Client: The target is a LOB domain-containing protein from Pentapetalae, possibly just one domain of it: MDPATAERLSQISREIQNIEAEKARGQETLAAFWEHLPPFDPAVVAAAMQQIVDRISGLENRRRALCREQEDLIIQAAAPNPPPPPPPPPQSSEK

The starting binder is a nanobody: EVQLVESGGGLVQAGGSLRLSCVASGITDDDGFMAWYRQPPGNERDWVATIGGGRTYYADSVKGRFTVSRDNAKNTLYLQMNSLEPEDTATYYCWDLYNRIWGQGTLVTVSS

The two are predicted to dock like this:
């Protein structure tokens, strides 16, 4: 594995860990609306909860993209030759 | 970790103005929800104003007199308080919704 690939894999791993921590914080904040809310206007609550939900969704999408890049880099680094052709997609071309 | 530090409180005569600041240290979201609360002496903490999602929100008791804003380049939340009344006397707190943290508060005293 060349040094640039090793550094990118390390960066991806750190970024995924940060994403998981931020998702957990958002989920905890949503849960806190049920237990320990300071007084809020109902319109503020609705808008704030929606923003947190959207942020979590965005973080999940970024995590999935990073996981795909990580898998590709690992596969390429582990093989001295191109990988064999991928198996047929499950269920998309079968009954 | 995000930390919030309020400043700008003090003694002011009724009818006067003050501008409070809340500086965030650490990473904050440019469009994240942040709020001002206040706690009058001997009372519970009351909501004052919120900014987030490109909008501002105000408690009825402060509408038209207070303006919440932020400067994202400075990671600073502001509360411009005009036409102050003795009933506005309180410790004012900054709140970051996403990180669920409070500042330490800054005291505002409005004398008649």
């Amino acid at each position: 594995m060349d040094p640039a690939t090793a550094e990118r894999l390390s960066q991806i791993s750190r970024e995924i860990q940060n994403i998981e921590a931020e998702k957990a914080r958002g989920q905890e904040t949503l849960a806190a609306f049920w237990e320990h809310l300071p007084p809020f206007d109902p319109a503020v609550v609705a808008a704030a909860m929606q923003q947190i939900v959207d942020r979590i969704s965005g973080l999940e999408n970024r995590r999935r993209a990073l996981c795909r890049e990580q898998e590709d880099l690992i596969i390429q680094a582990a093989a001295p030759n191109p990988p064999p052709p991928p198996p047929p997609p499950p269920q998309s071309s079968e009954k | 970790e995000v930390q919030l530090v309020e400043s700008g409180g003090g003694l002011v005569q009724a009818g006067g103005s003050l501008r409070l600041s809340c500086v965030a240290s650490g990473i904050t979201d440019d469009d994240g929800f942040m709020a001002w609360y206040r706690q009058p002496p001997g009372n519970e903490r009351d909501w004052v104003a919120t900014i987030g999602g490109g909008r501002t929100y105000y408690a009825d008791s402060v509408k038209g007199r207070f303006t919440v804003s932020r400067d994202n380049a400075k990671n600073t939340l502001y509360l411009q308080m005009n036409s102050l009344e003795p009933e506005d006397t309180a410790t004012y707190y900054c709140w970051d919704l996403y990180n669920r943290i409070w500042g330490q508060g800054t005291l505002v005293t409005v004398s008649s």

Where do they meet?

Consultant: On two target helices and the loop between them. The structures here are computed rather than measured, so read every effect on binding as a prediction. Numbering runs sequentially along each chain, without an antibody scheme.

In the binder's CDR3 loop, Leu97 and Tyr98 reach both helices, while Arg100 pairs with target Glu28. In CDR1, Phe33 lies against the target helix bearing Val44 and Gln51, and Asp29 pairs with target Arg55. CDR2 touches target Val44, and framework aromatics cover the target loop from Pro38 to Asp41.

Client: What does W95Y do in CDR3?

Consultant: It ranks about level with the start and is not kept. The tryptophan rests on target Pro38, and tyrosine holds that contact while adding target Phe40. Either ring seems to suit this nonpolar patch.

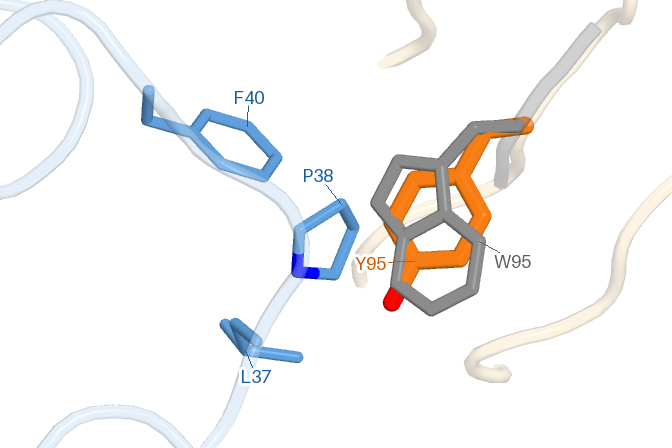
W95Y beside target Leu37, Pro38 and Phe40, with the old side chain gray, the new one orange and target residues blue. Throughout, dashed lines are the polar contacts of just the one model drawn; the text counts only contacts that most of the models share.

Client: And L97Q, in the same loop?

Consultant: That mutant ranks worse. Leucine sits among the target's Phe33, Phe40, Ala48 and Ile52, whereas glutamine yields no reliable model of the complex. A polar amide probably finds little to hydrogen-bond with in such greasy surroundings.

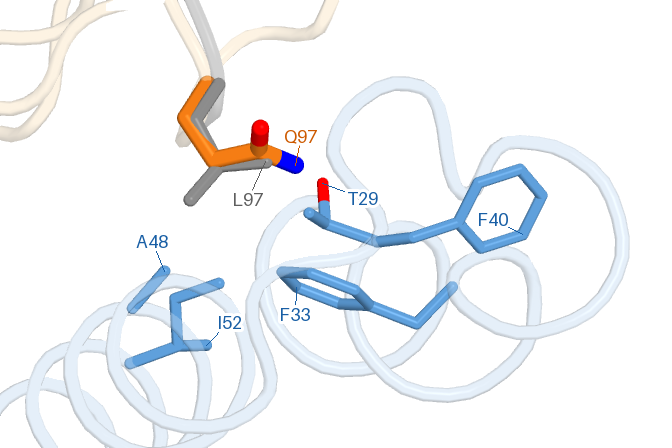
L97Q among target Thr29, Phe33, Phe40, Ala48 and Ile52.

Client: How does F33Q fare in the binder's CDR1?

Consultant: It scores far below the start. The phenyl ring covers target Val44, Ala47, Ala48 and Gln51, and with glutamine the binder cannot be placed with confidence. The small alanines likely leave a flat surface that suits a ring.

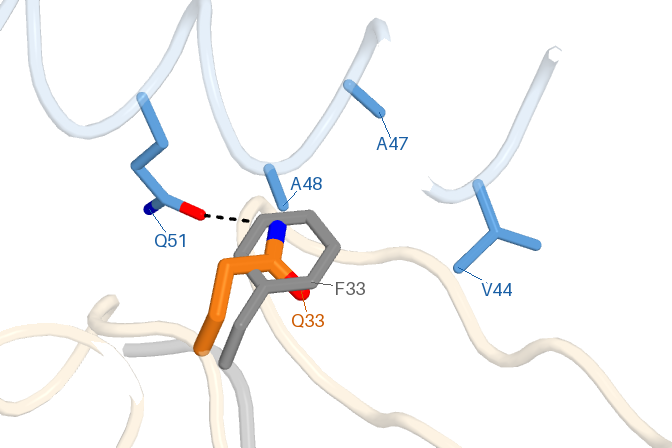
F33Q facing target Val44, Ala47, Ala48 and Gln51.

Client: What about D29E, also in CDR1?

Consultant: It is predicted to be harmless but no improvement, so Asp29 stays. Aspartate forms a salt bridge with target Arg55, while the longer glutamate simply lies against it. That suggests this particular bridge is not decisive.

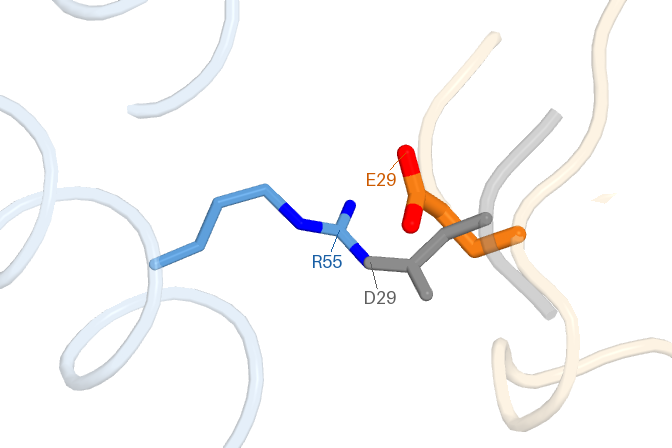
D29E next to target Arg55.

Client: What happens with F33W?

Consultant: It ranks below the starting design. Phenylalanine's fit against the target helix from Val44 to Gln51 gives way to an uncertain pose. Being aromatic is apparently not enough, and the indole may be too bulky here.

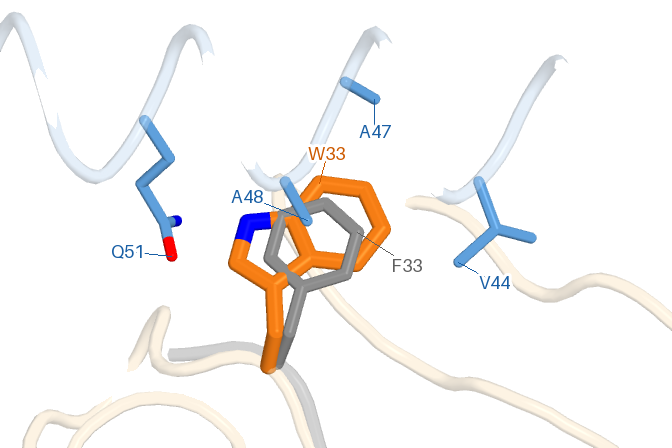
F33W laid onto the earlier design's pose, with target Val44, Ala47, Ala48 and Gln51.

Client: And Y98F, which removes a hydroxyl in CDR3?

Consultant: This ranks better and becomes the best design so far. Tyrosine's hydrogen bond to the backbone of target Glu22 is replaced by packing against that residue. The ring still meets target Arg25, Gly26, Ile52 and Arg55, and its backbone still bonds to target Thr29. Binder Asn99 also gains contact with target Arg25. Perhaps the hydroxyl's bond does not repay the cost of taking it out of water.

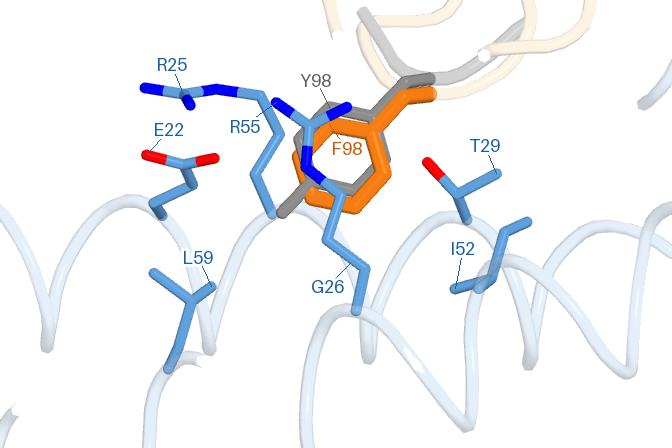
Y98F with target Glu22, Arg25, Gly26, Thr29, Ile52 and Arg55.

Client: With Y98F in place, what does R100Y do nearby?

Consultant: It is predicted to be very damaging. Arginine makes a salt bridge to target Glu28, hydrogen-bonds to target Thr29 and leans on target Leu37. The tyrosine mutant has no dependable pose, plausibly because a rigid, neutral ring cannot supply that charge pairing.

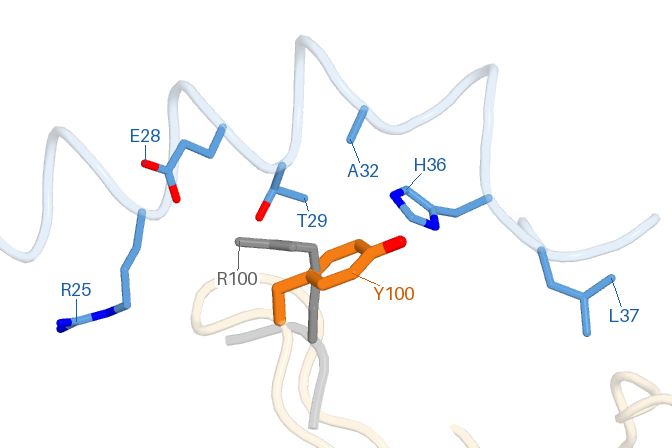
R100Y near target Glu28, Thr29, Ala32, His36 and Leu37.

Client: G32R adds a side chain in CDR1. How does it rank?

Consultant: About the same as the best design so far, and it is not carried forward. Glycine only grazes target Gln51, and arginine does no more, so the added charge appears to find no partner.

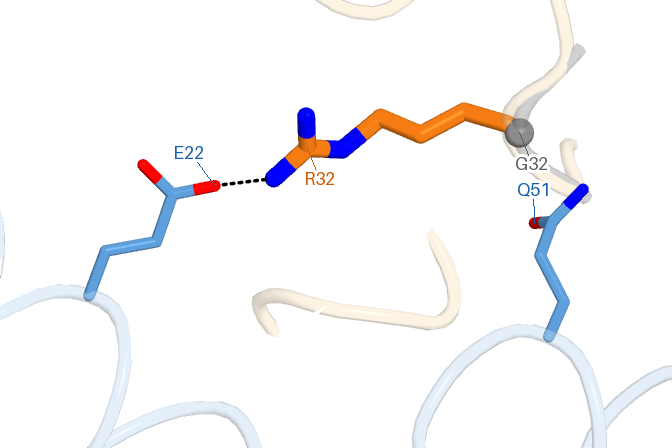
G32R with target Glu22 and Gln51.

Client: And G32F at the same position?

Consultant: That one scores lower. Like glycine, the ring hardly reaches target Gln51. Elsewhere, binder Phe33 loses target Val44 and binder Leu97 loses target Thr29, although binder Trp47 picks up Val44. The ring may shift the binder without adding useful packing of its own.

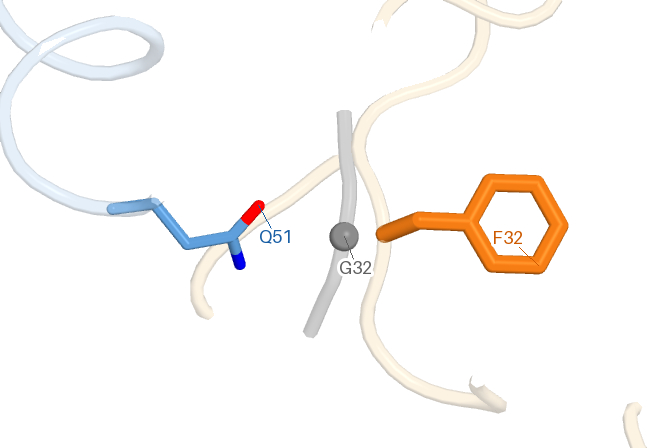
G32F beside target Gln51.

Client: What comes of reversing a CDR3 charge with R100D?

Consultant: The mutant ranks worse. Arginine's links to target Glu28, Thr29 and Leu37 disappear, and aspartate instead touches and hydrogen-bonds to target His36. Binder Phe33, Leu97 and Phe98 also lose contact with target Val44, Thr29 and Arg25, respectively. Together with R100Y, this points to a preference for positive charge opposite Glu28.

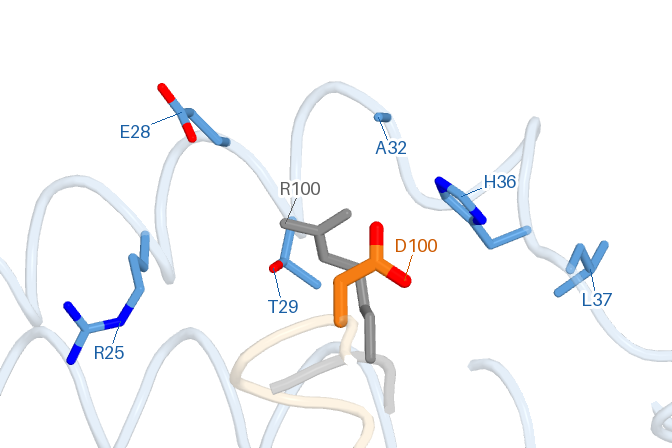
R100D near target Glu28, Thr29, His36 and Leu37.

Client: How about G53R, in CDR2?

Consultant: It is predicted to be advantageous and joins Y98F in the best design so far. Glycine just brushes target Gln51, whereas arginine lies along it and reaches target Asp54, forming a salt bridge. Binder Asp29 gains a hydrogen bond to Gln51 and packing on target Arg55. In exchange, binder Asp31 loses its backbone bond to Gln51, and binder Asn99 leaves target Arg25. The new charge pair is the likeliest source of the gain.

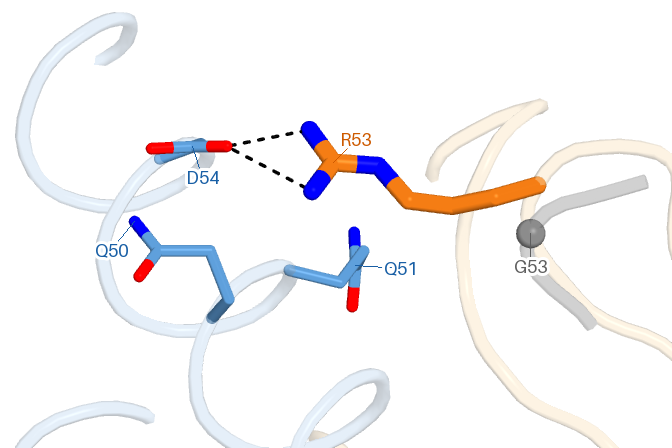
G53R facing target Gln50, Gln51 and Asp54.

Client: On that double mutant, what does G32Y do?

Consultant: It scores below the best design so far. Tyrosine trades glycine's faint touch on target Gln51 for a hydrogen bond to target Glu22. Binder Tyr37 and Trp47 gain target Phe40, and binder Thr50 gains target Val44. However, binder Phe33 loses Val44, and binder Asp29 loses its bond to Gln51 and its packing on target Arg55. The disturbance to CDR1 seems to outweigh the additions.

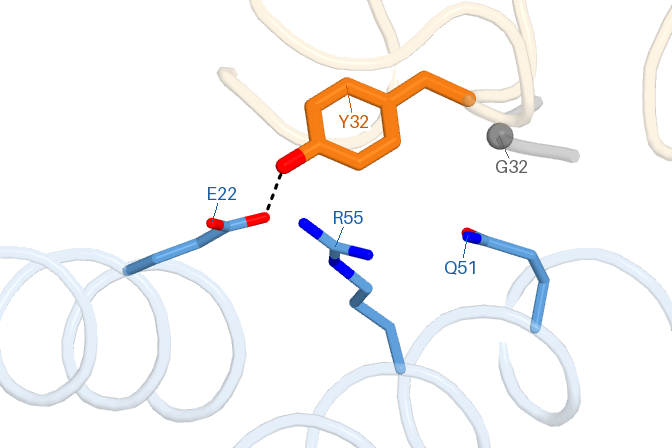
G32Y with target Glu22, Gln51 and Arg55.

Client: And G32K?

Consultant: It ranks far worse. Glycine has only its marginal contact with target Gln51 to lose, yet lysine leaves no trustworthy pose. The contacts do not explain this. Arginine is tolerated here, but in a design lacking G53R, so the two are not directly comparable.

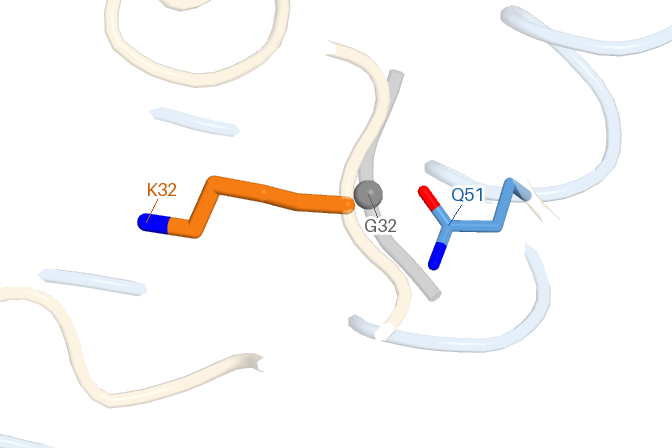
G32K beside target Gln51.

Client: What is the prediction for F33P, next door?

Consultant: Very harmful. The ring that covers target Val44, Ala47, Ala48 and Gln51 is gone, and no convincing complex emerges. Proline probably cannot span that surface, and it may also bend the loop.

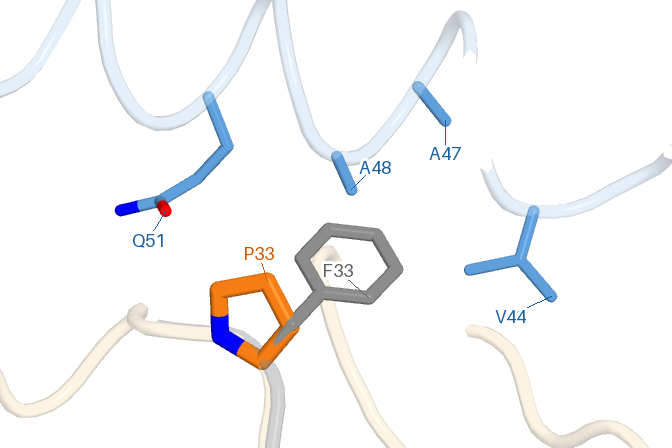
F33P laid onto the earlier design's pose, with target Val44, Ala47, Ala48 and Gln51.

Client: How does F33S compare?

Consultant: It also falls far below the best design so far, with its placement unresolved. Serine is small and polar, so it presumably leaves bare the nonpolar target patch that phenylalanine covers.

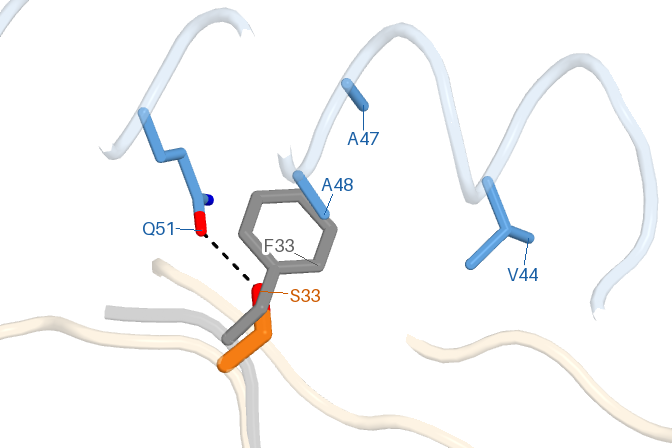
F33S opposite target Val44, Ala47, Ala48 and Gln51.

Client: And F33R?

Consultant: Far worse again, with no reliable pose. Arginine has length, but the target residues under the original ring offer no negative charge to meet it. All the replacements here fit a need for a nonpolar side chain of about phenylalanine's size and shape.

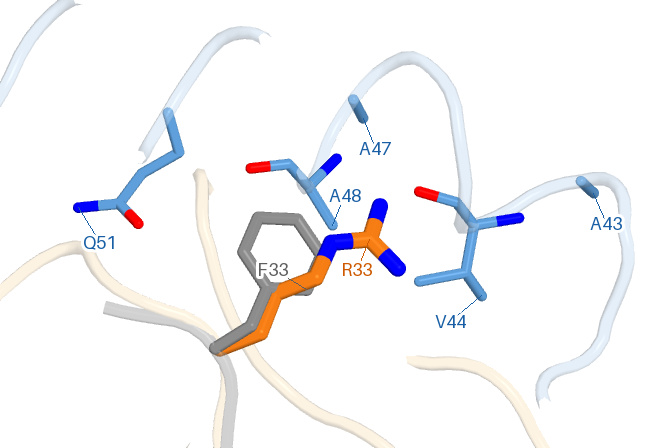
F33R laid onto the earlier design's pose, with target Ala43, Val44, Ala47, Ala48 and Gln51.

Client: Back in CDR3, what does F98G do?

Consultant: It is predicted to be severely damaging. Phenylalanine spans from target Glu22, Arg25 and Gly26 on one helix to Ile52 and Arg55 on the other. With glycine the binder has no well-defined position, likely because that space is left empty and the loop is more flexible.

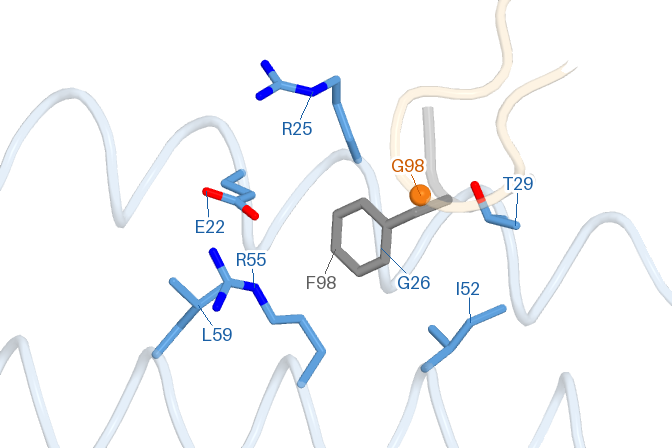
F98G laid onto the earlier design's pose, with target Glu22, Arg25, Gly26, Ile52 and Arg55.

Client: What about G32V in CDR1?

Consultant: It ranks worse. Valine skims target Gln51, as glycine does, and only just reaches target Arg55. Binder Trp47 gains target Phe40, but binder Asp29 loses its hydrogen bond to Gln51 and binder Leu97 loses target Thr29. The branched side chain may nudge the loop out of position.

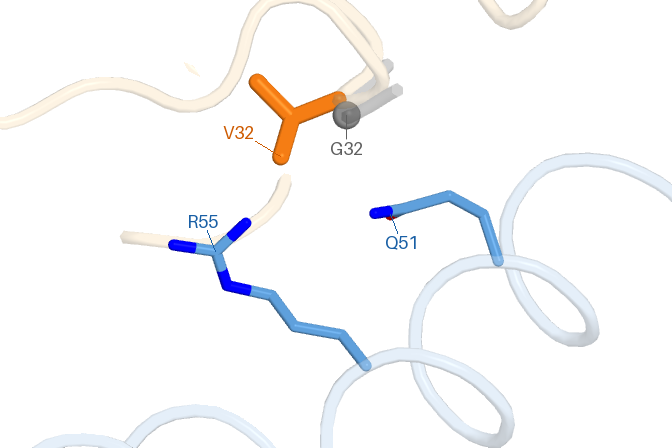
G32V near target Gln51 and Arg55.

Client: And F98W in CDR3?

Consultant: It scores above the best design so far and is kept. Tryptophan retains the packing on target Arg25, Gly26, Ile52 and Arg55 and the backbone bond to target Thr29. It also extends to target Leu59 and hydrogen-bonds to target Glu22, which phenylalanine only rests against. Binder Thr50 gains target Val44 as well. The indole probably fills the space between the helices more fully, offering a hydrogen bond with more nonpolar surface than tyrosine has.

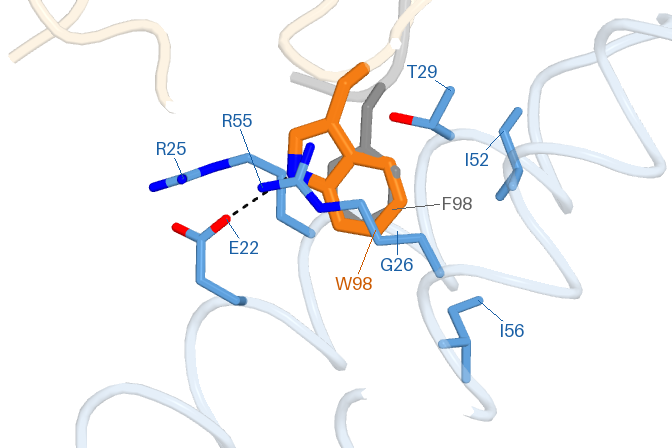
F98W among target Glu22, Arg25, Gly26, Thr29, Ile52, Arg55 and Ile56.

Client: Which design is best overall?

Consultant: The one carrying G53R+Y98W, with position 98 reached by way of phenylalanine. It ranks far better than the start, although its predicted interface is only moderately confident. Its sequence is: EVQLVESGGGLVQAGGSLRLSCVASGITDDDGFMAWYRQPPGNERDWVATIGRGRTYYADSVKGRFTVSRDNAKNTLYLQMNSLEPEDTATYYCWDLWNRIWGQGTLVTVSS

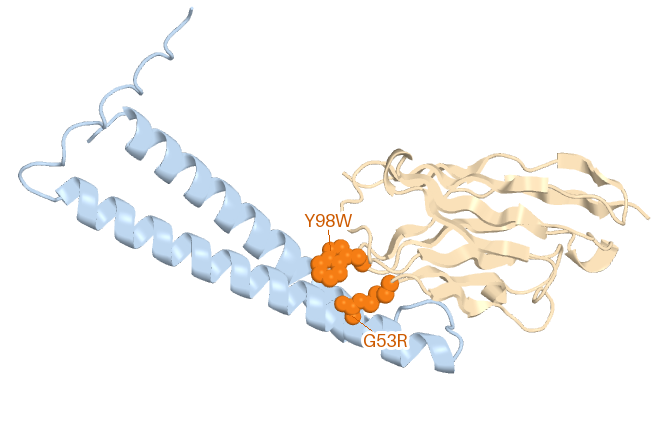
The whole final complex, with the target pale blue, the binder pale orange and the side chains of G53R+Y98W as orange spheres.

Client: So what does this target want from a binder?

Consultant: The predictions favor a nonpolar core built on binder positions 33, 97 and 98. Position 33 prefers phenylalanine against target Val44, Ala47 and Ala48 over every alternative tried. Leucine suits the greasy pocket at 97 better than glutamine. Position 98 wants a large aromatic between the helices, with tryptophan the preferred one.

Around that core, they favor matched charges: binder Arg100 opposite target Glu28, and binder Arg53 opposite target Asp54. Either acid serves at binder position 29 beside target Arg55, and either tryptophan or tyrosine at 95 over target Pro38. The framework aromatics also contact the target loop, but no mutant tests them.

The changes to avoid, by these predictions, are polar residues in the core, any of the tested departures from phenylalanine at 33, removing the ring at 98 and giving up the positive charge at 100. Binder position 32 is best left as glycine, since arginine is merely tolerated and the other side chains tried rank worse, even one that adds a hydrogen bond.